The target is a DUF2452 domain-containing protein from Bilateria.

Target sequence: MQKIELAKEIQKADTFVQANACNKLQVIAEQIRFLQSQAEKILLETKRNTDLHHVACNFIKVPGNIYHLYQRSSGQKYFGMLSPQEWHTPHEYMGSFRLEHDQSWTPAEYLVEKDNQLQVLEKVLAHSDGRSACRSIQNIDMEM

Starting minibinder sequence: SLSPEELMMRIQRAFGSNPSRADLREMRRYLRMAEREHGDDPEAQEPIEYMRALVRRAERLLAQ

This is the structural model for those sequences.
């Protein structure tokens, strides 16, 4: 066998080895981009939650309740207990948020999705055994 | 005398998350004070409307 033919076979193998590595690295790169997107979401939600806790509030907030964000003409934001359908506010309505037990805030438009996620999680924990207390807590909430 | 904003604060604190009948009596007291002391003040009418609406919410919750 000529040395030229062996060199061509080595070059072909090197090309396939490099292509295989590139394909595997491309999959890993896509996973990194996904994880970075999730990290950015967490950071933005953390900033929003922090900002909402710094909003002026003249009452003690209780987890599980929905509060309504208003902005005065001065630019000051504050929380109220009543929605814009329940009173005639002279201030700009900035949205409604539920305070969660972990001190995060859920915008009102996402409450259904949030509650569905919590129900799915409760079922997973109950299925993994030893989580019957979570199911009992959920049943109490539904009876309120 | 207490300002309309301070009366709003007190009525909201009395409402809490689940008002009792004692809480409702306290809320009604703050509303009466606001109406008596600020009923003629045009700038107090929106706070007073807020307090009335919150009392009505408490009344509905306790009627259940």
């Amino acid at each position: 066998m000529q040395k030229i033919e062996l060199a061509k076979e080595i070059q072909k193998a090197d090309t396939f080895v490099q292509a295989n590595a590139c394909n595997k690295l491309q999959v890993i790169a896509e996973q990194i981009r996904f994880l970075q997107s999730q990290a950015e979401k967490i950071l933005l939600e953390t900033k929003r939650n922090t900002d909402l806790h710094h909003v002026a509030c003249n009452f003690i907030k209780v987890p599980g309740n929905i509060y309504h964000l208003y902005q005065r003409s001065s630019g000051q934001k504050y929380f109220g207990m009543l929605s814009p359908q329940e009173w005639h506010t002279p201030h700009e309505y900035m949205g409604s948020f539920r305070l969660e037990h972990d001190q995060s805030w859920t915008p009102a438009e996402y409450l259904v999705e949030k509650d569905n996620q919590l129900q799915v999680l409760e079922k997973v924990l109950a299925h993994s055994d030893g989580r019957s207390a979570c199911r009992s807590i959920q049943n109490i909430d539904m009876e309120m | 005398s207490l300002s309309p904003e301070e009366l709003m604060m007190r009525i909201q604190r009395a409402f809490g998350s689940n008002p009792s009948r004692a809480d409702l009596r306290e809320m009604r007291r703050y509303l009466r004070m606001a109406e008596r002391e600020h009923g003629d003040d045009p700038e107090a009418q929106e706070p007073i409307e807020y307090m009335r609406a919150l009392v009505r919410r408490a009344e509905r919750l306790l009627a259940q």

All structures and outcomes here are computed predictions, not measurements.

After p.Glu5Trp in binder helix 1, the predicted affinity for the target is higher. The glutamate's salt bridge with target Arg72 gives way to packing against target Trp87, Pro90 and His91, and binder Met8 also gains contact with Trp87. The broad indole probably suits this cluster of rings. The variant becomes the incumbent, the design on which further mutations are made.

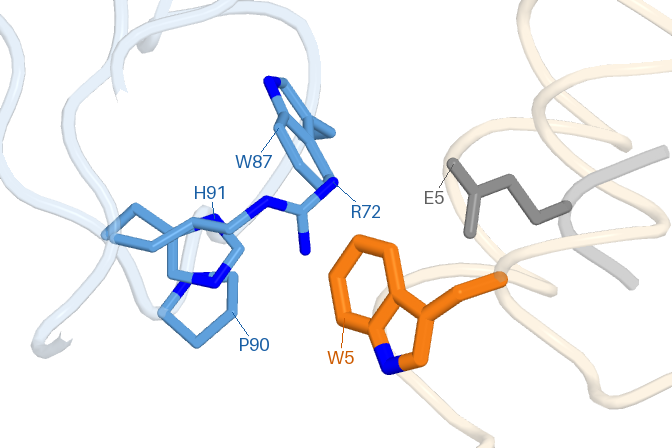
The p.Glu5Trp site, with the old side chain gray, the new one orange, and target Arg72, Trp87, Pro90 and His91 blue. Only one of the repeated predictions is pictured each time, with dashes for its possible hydrogen bonds; the text goes by what most predictions agree on, which may be fewer bonds.

With the incumbent as the baseline, p.Pro47Thr sharply lowers predicted affinity. This helix 3 proline has no stable contact with the target, so contacts do not explain why the variant cannot be placed reliably.

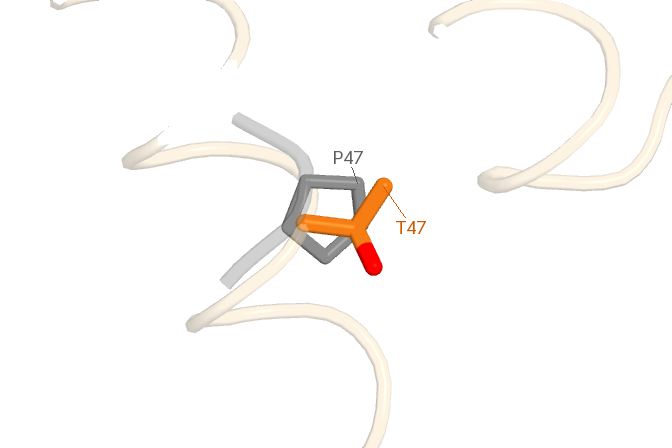
The p.Pro47Thr site, with no target residue near enough to draw.

The helix 1 mutation p.Met9Arg greatly weakens modelled binding. Methionine lies against target Asn58 and Tyr78, with a backbone hydrogen bond to Asn58, whereas the variant has no dependable binding mode. A positive charge may be unwelcome so near target Arg72.

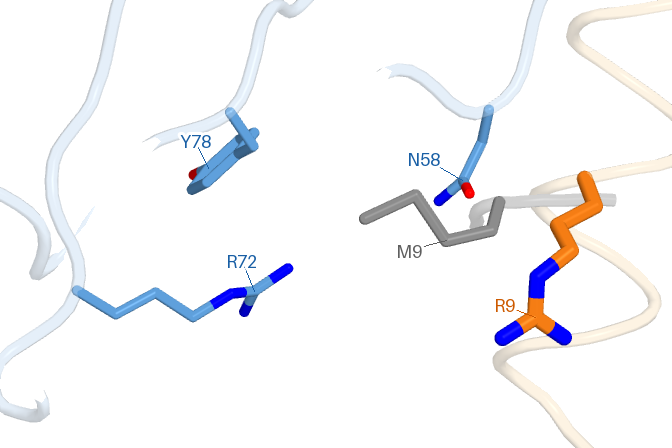
Binder p.Met9Arg beside target Asn58, Arg72 and Tyr78.

The p.Ser17Gly/p.Ala53Gly variant is predicted to bind less well. Binder loop residue 17 trades packing against target Val62 for a glancing contact with Asn65, while helix 3 residue 53 still grazes target Leu82 and Glu86. The binder shifts: its Leu54 meets target Leu82 and its Arg60 pairs with target Glu86, but its Trp5 loses its packing, which may outweigh those gains.

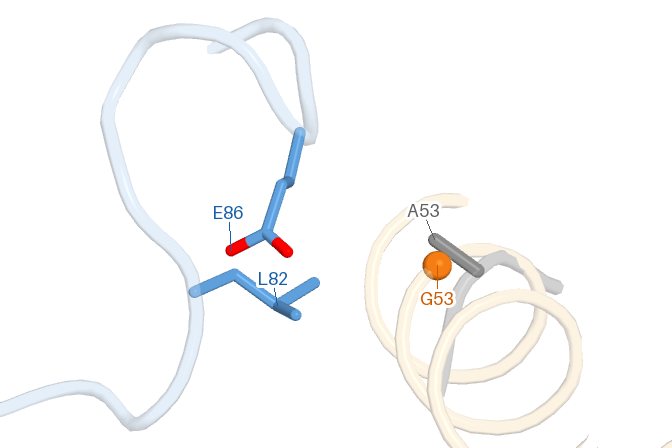
Binder p.Ala53Gly beside target Leu82 and Glu86.

After p.Met8Leu/p.Tyr50Ala/p.Arg57Tyr, computed affinity is much lower, and the binder's placement is uncertain. In the incumbent, Met8 touches target Trp87, Tyr50 rests on target Leu82 and Trp87, and Arg57 forms a salt bridge with target Glu86. Both Tyr50 and Arg57 also hydrogen-bond to the backbone of target Met81. Losing that ring and that charge is plausibly costly, though no mutation is isolated.

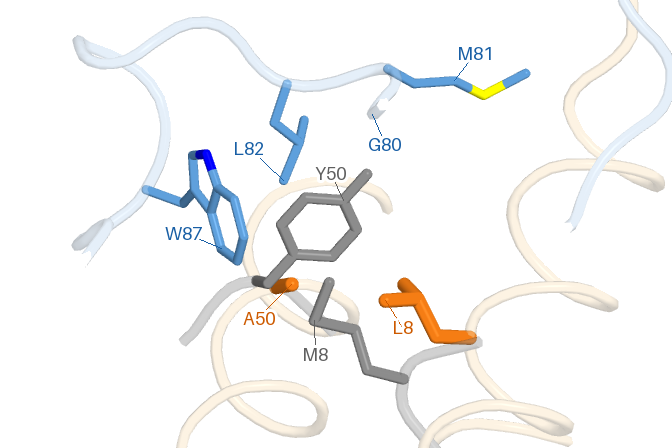
Binder p.Met8Leu/p.Tyr50Ala with target Gly80, Met81, Leu82 and Trp87.

Relative to the incumbent, p.Glu46Phe greatly reduces predicted affinity. The helix 3 glutamate leans on target Pro90, and no credible complex emerges with phenylalanine, perhaps because a rigid ring crowds this loop.

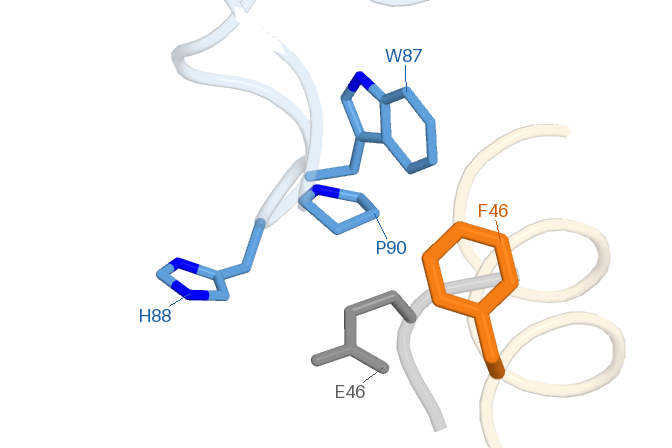
Binder p.Glu46Phe near target Trp87, His88 and Pro90.

Spanning helices 1 and 3, p.Met8Leu/p.Glu49Ile severely weakens modelled binding and leaves the docking unresolved. Binder Met8 and Glu49 both contact target Trp87, and Glu49 also packs against target His88, hydrogen-bonding to its side chain and backbone. An isoleucine side chain cannot make those bonds, although the leucine may share responsibility.

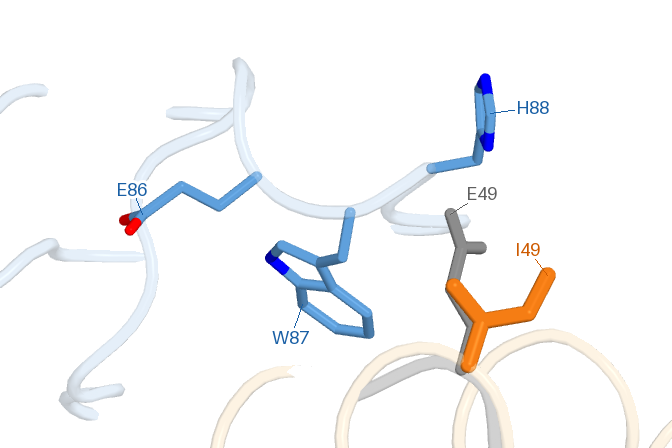
Binder p.Glu49Ile, overlaid on the earlier design's pose, with target Glu86, Trp87 and His88.

For the p.Ser17Glu variant, the prediction is much poorer binding. The small loop serine sits against target Val62, while the variant finds no reliable position. A longer, charged side chain may fit badly beside this hydrophobic residue.

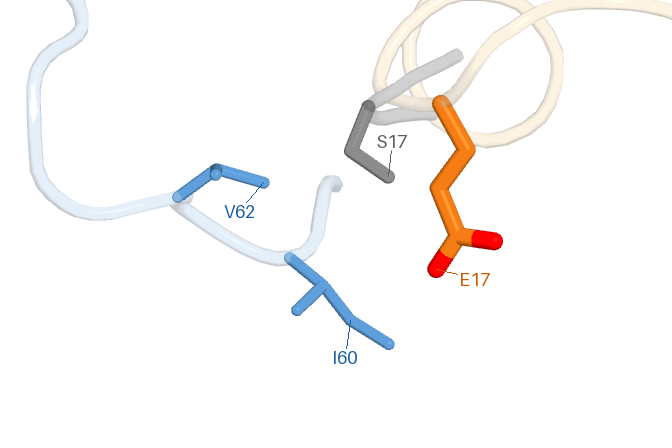
Binder p.Ser17Glu beside target Ile60 and Val62.

After p.Met8Lys, the expected affinity is lower, with no well-defined complex. Methionine offers target Trp87 a flexible, nonpolar surface, which the charged lysine presumably reproduces poorly.

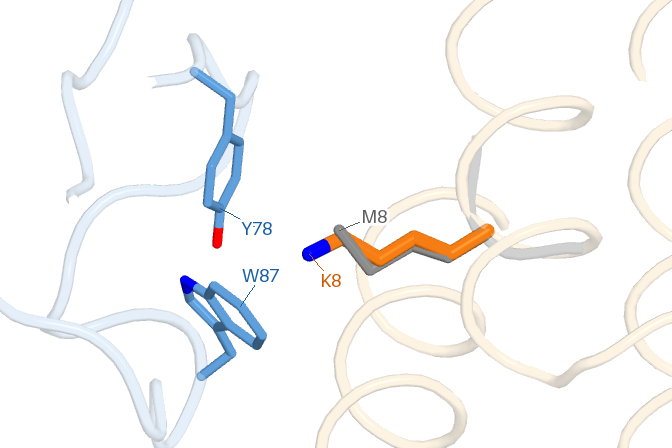
Binder p.Met8Lys, overlaid on the earlier design's pose, with target Tyr78 and Trp87.

Against the incumbent, p.Leu54Ala lowers computed affinity substantially. The helix 3 leucine packs against target Met81, and the variant cannot be docked with confidence. Alanine is probably too short to preserve this hydrophobic contact.

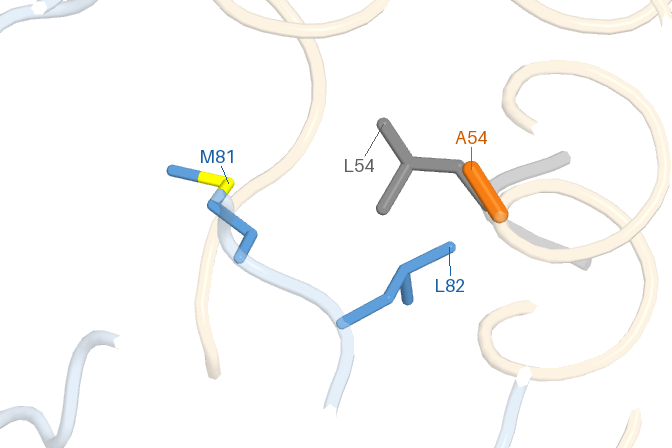
Binder p.Leu54Ala beside target Met81 and Leu82.

Within helix 3, p.Glu46Leu/p.Glu49Met/p.Arg57Asn greatly weakens predicted binding, leaving no trustworthy arrangement. The original residues supply, respectively, packing against target Pro90, hydrogen bonds to His88 and the salt bridge with Glu86. Lost polar pairing is a likely cause, but the effects cannot be separated.

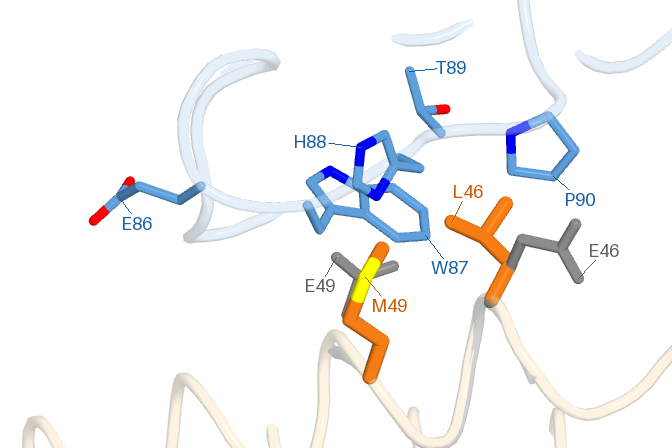
Binder p.Glu46Leu/p.Glu49Met, overlaid on the earlier design's pose, with target Glu86 through Pro90.

The p.Gln12Asn/p.Ser20Thr/p.Glu49Arg variant is expected to bind far worse, and its orientation is unresolved. Binder Gln12 contacts target Phe59 and Met81 and hydrogen-bonds to the Met81 backbone, whereas binder Ser20 has no persistent partner. Asparagine may fall short of that backbone, and arginine cannot accept hydrogen bonds as glutamate does, so either could contribute. The incumbent still carries only p.Glu5Trp.

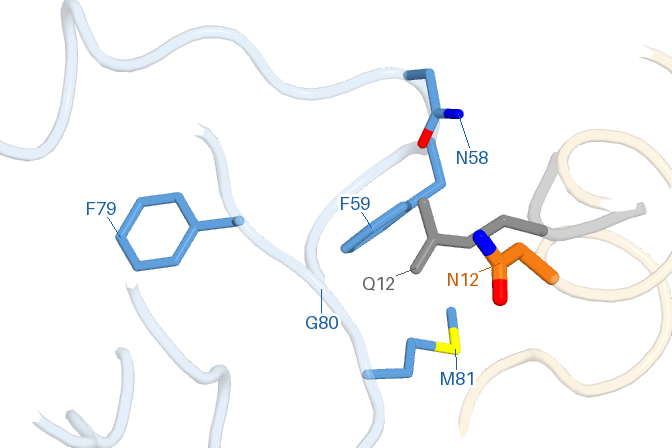
Binder p.Gln12Asn with target Asn58, Phe59, Phe79, Gly80 and Met81.

After p.Met9Gln/p.Phe15Tyr in helix 1, predicted affinity is much higher. Binder Gln9 keeps the packing and backbone hydrogen bond with target Asn58 but leaves Tyr78, and binder Tyr15 rests on target Met81 as phenylalanine did. Binder Tyr50 gains a hydrogen bond to the backbone of target Leu82. Both mutations add polarity without charge, which may suit partly exposed positions, but neither can be credited alone. This variant becomes the incumbent.

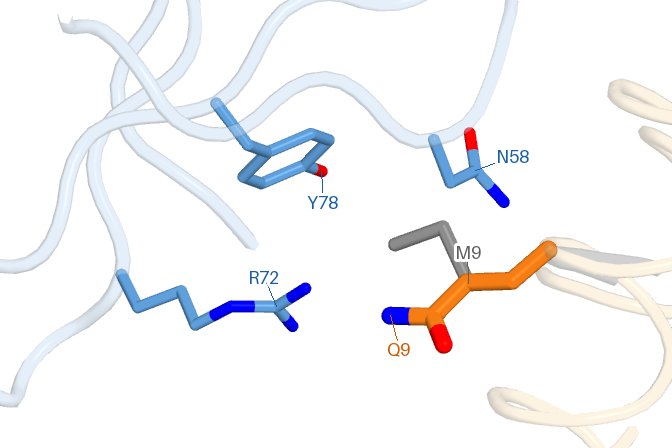
Binder p.Met9Gln beside target Asn58, Arg72 and Tyr78.

With the new incumbent as the baseline, p.Ser17Gly/p.Ala53Gly sharply lowers modelled affinity. Binder residue 17 now only brushes target Val62 and Asn65, and residue 53 remains marginal. Binder Arg60 again pairs with target Glu86, while binder Trp5 again loses target Trp87, Pro90 and His91. The flexible glycines may loosen the scaffold that positions this distant ring.

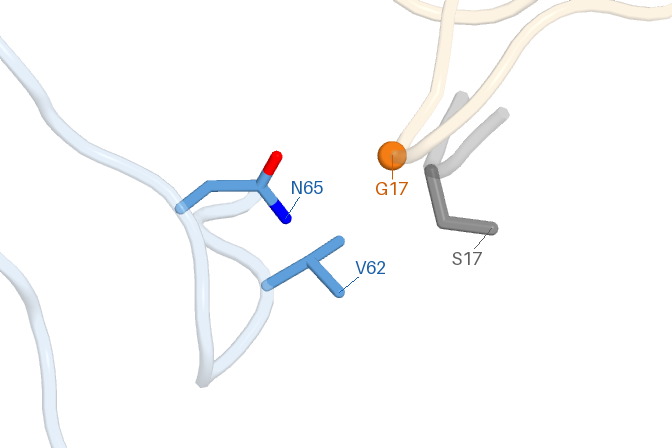
Binder p.Ser17Gly with target Val62 and Asn65, the old binder overlaid on the new pose.

The aromatic exchange p.Trp5Phe greatly weakens predicted binding. Tryptophan spans target Trp87, Pro90 and His91, but phenylalanine holds no lasting contact, suggesting that it lacks the reach. Binder Gln12 and Arg13 also lose their hydrogen bonds to the target backbone at Met81 and Asn58, respectively, and binder Glu49 no longer packs against target Trp87.

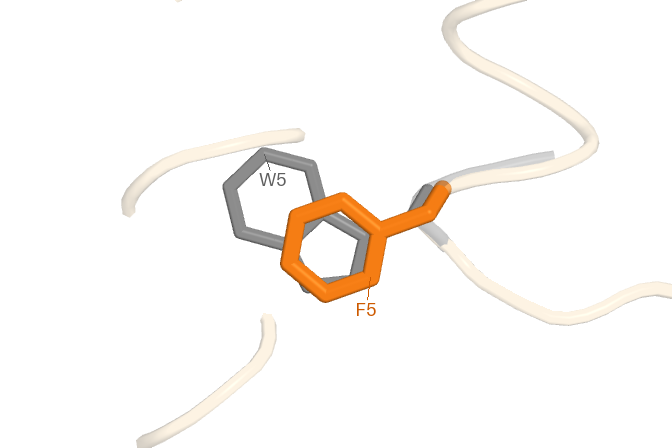
Binder p.Trp5Phe, the old binder overlaid on the new pose, with no target residue near enough to draw.

The p.Glu43Asp/p.Glu46Gly/p.Pro47Thr variant is predicted to bind better. In helix 3, residue 43 has no stable target contact before or after, residue 46 exchanges packing against target Trp87 and Pro90 for faint contact with Trp87 and His88, and Thr47 just reaches target Trp87. Binder Trp5 moves from target Trp87 and Pro90 to Arg72 and Tyr78, binder Met8 gains target Tyr78, and binder Gln9 stops packing against target Asn58. Since p.Pro47Thr alone was very unfavorable in an earlier incumbent, its effect seems to depend on context, perhaps on the room glycine leaves. All three mutations are carried forward.

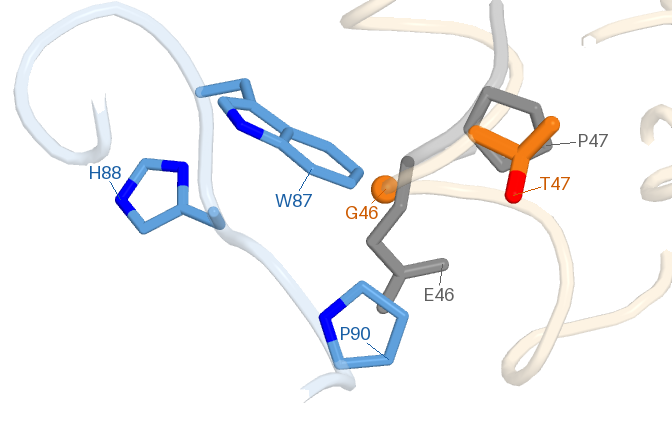
Binder p.Glu46Gly/p.Pro47Thr near target Trp87, His88 and Pro90.

After p.Trp5Phe/p.Tyr15His/p.Arg57His, computed affinity is much lower. Binder Phe5 keeps target Arg72 and Tyr78 but swaps His91 for Gln76, and binder His15 stays on target Met81. Binder His57 touches target Leu82 but lacks arginine's bonds to Glu86 and the Met81 backbone. New contacts from binder Gln9, Gln12 and Leu54 to target Asn58, Phe79 and Leu82, respectively, do not compensate. The smaller ring at position 5 and the lost salt bridge are both plausible causes.

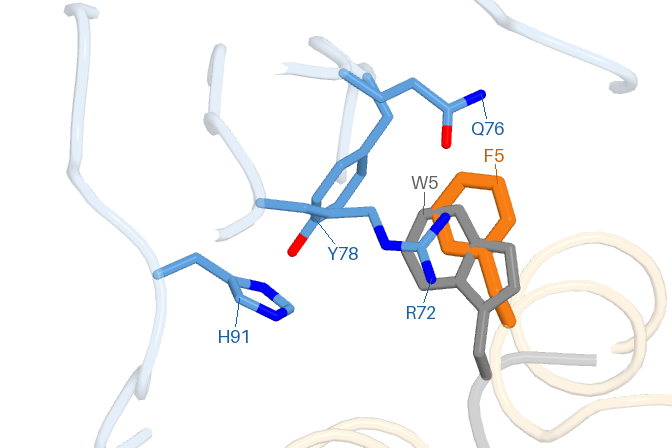
Binder p.Trp5Phe beside target Arg72, Gln76 and Tyr78.

The best design overall carries p.Glu5Trp/p.Met9Gln/p.Phe15Tyr/p.Glu43Asp/p.Glu46Gly/p.Pro47Thr. It is predicted to bind far better than the starting design, through a confidently modelled interface.

Final sequence: SLSPWELMQRIQRAYGSNPSRADLREMRRYLRMAEREHGDDPDAQGTIEYMRALVRRAERLLAQ

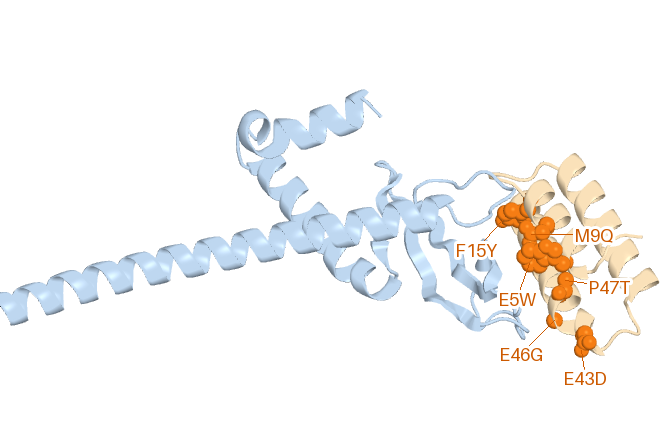
The final complex, with the target pale blue, the binder pale orange and side chains that differ from the start as orange spheres.

The predictions favor a binder that covers target Tyr78, Met81 and Trp87 while hydrogen-bonding to the nearby loops. On helix 1, this means tryptophan at position 5, nonpolar methionine at 8, an uncharged residue such as glutamine at 9 and an aromatic ring at 15, with Gln12 and Arg13 reaching the target backbone. On helix 3, they favor a full-sized hydrophobic residue at 54. Judging only from combined mutations, they also favor Glu49 for target His88, Tyr50 for target Met81, Leu82 and Trp87, and Arg57 for target Glu86. They disfavor a smaller ring at binder position 5, positive charge at 8 or 9, glutamate at 17, a bulky ring at 46, and glycines together at 17 and 53.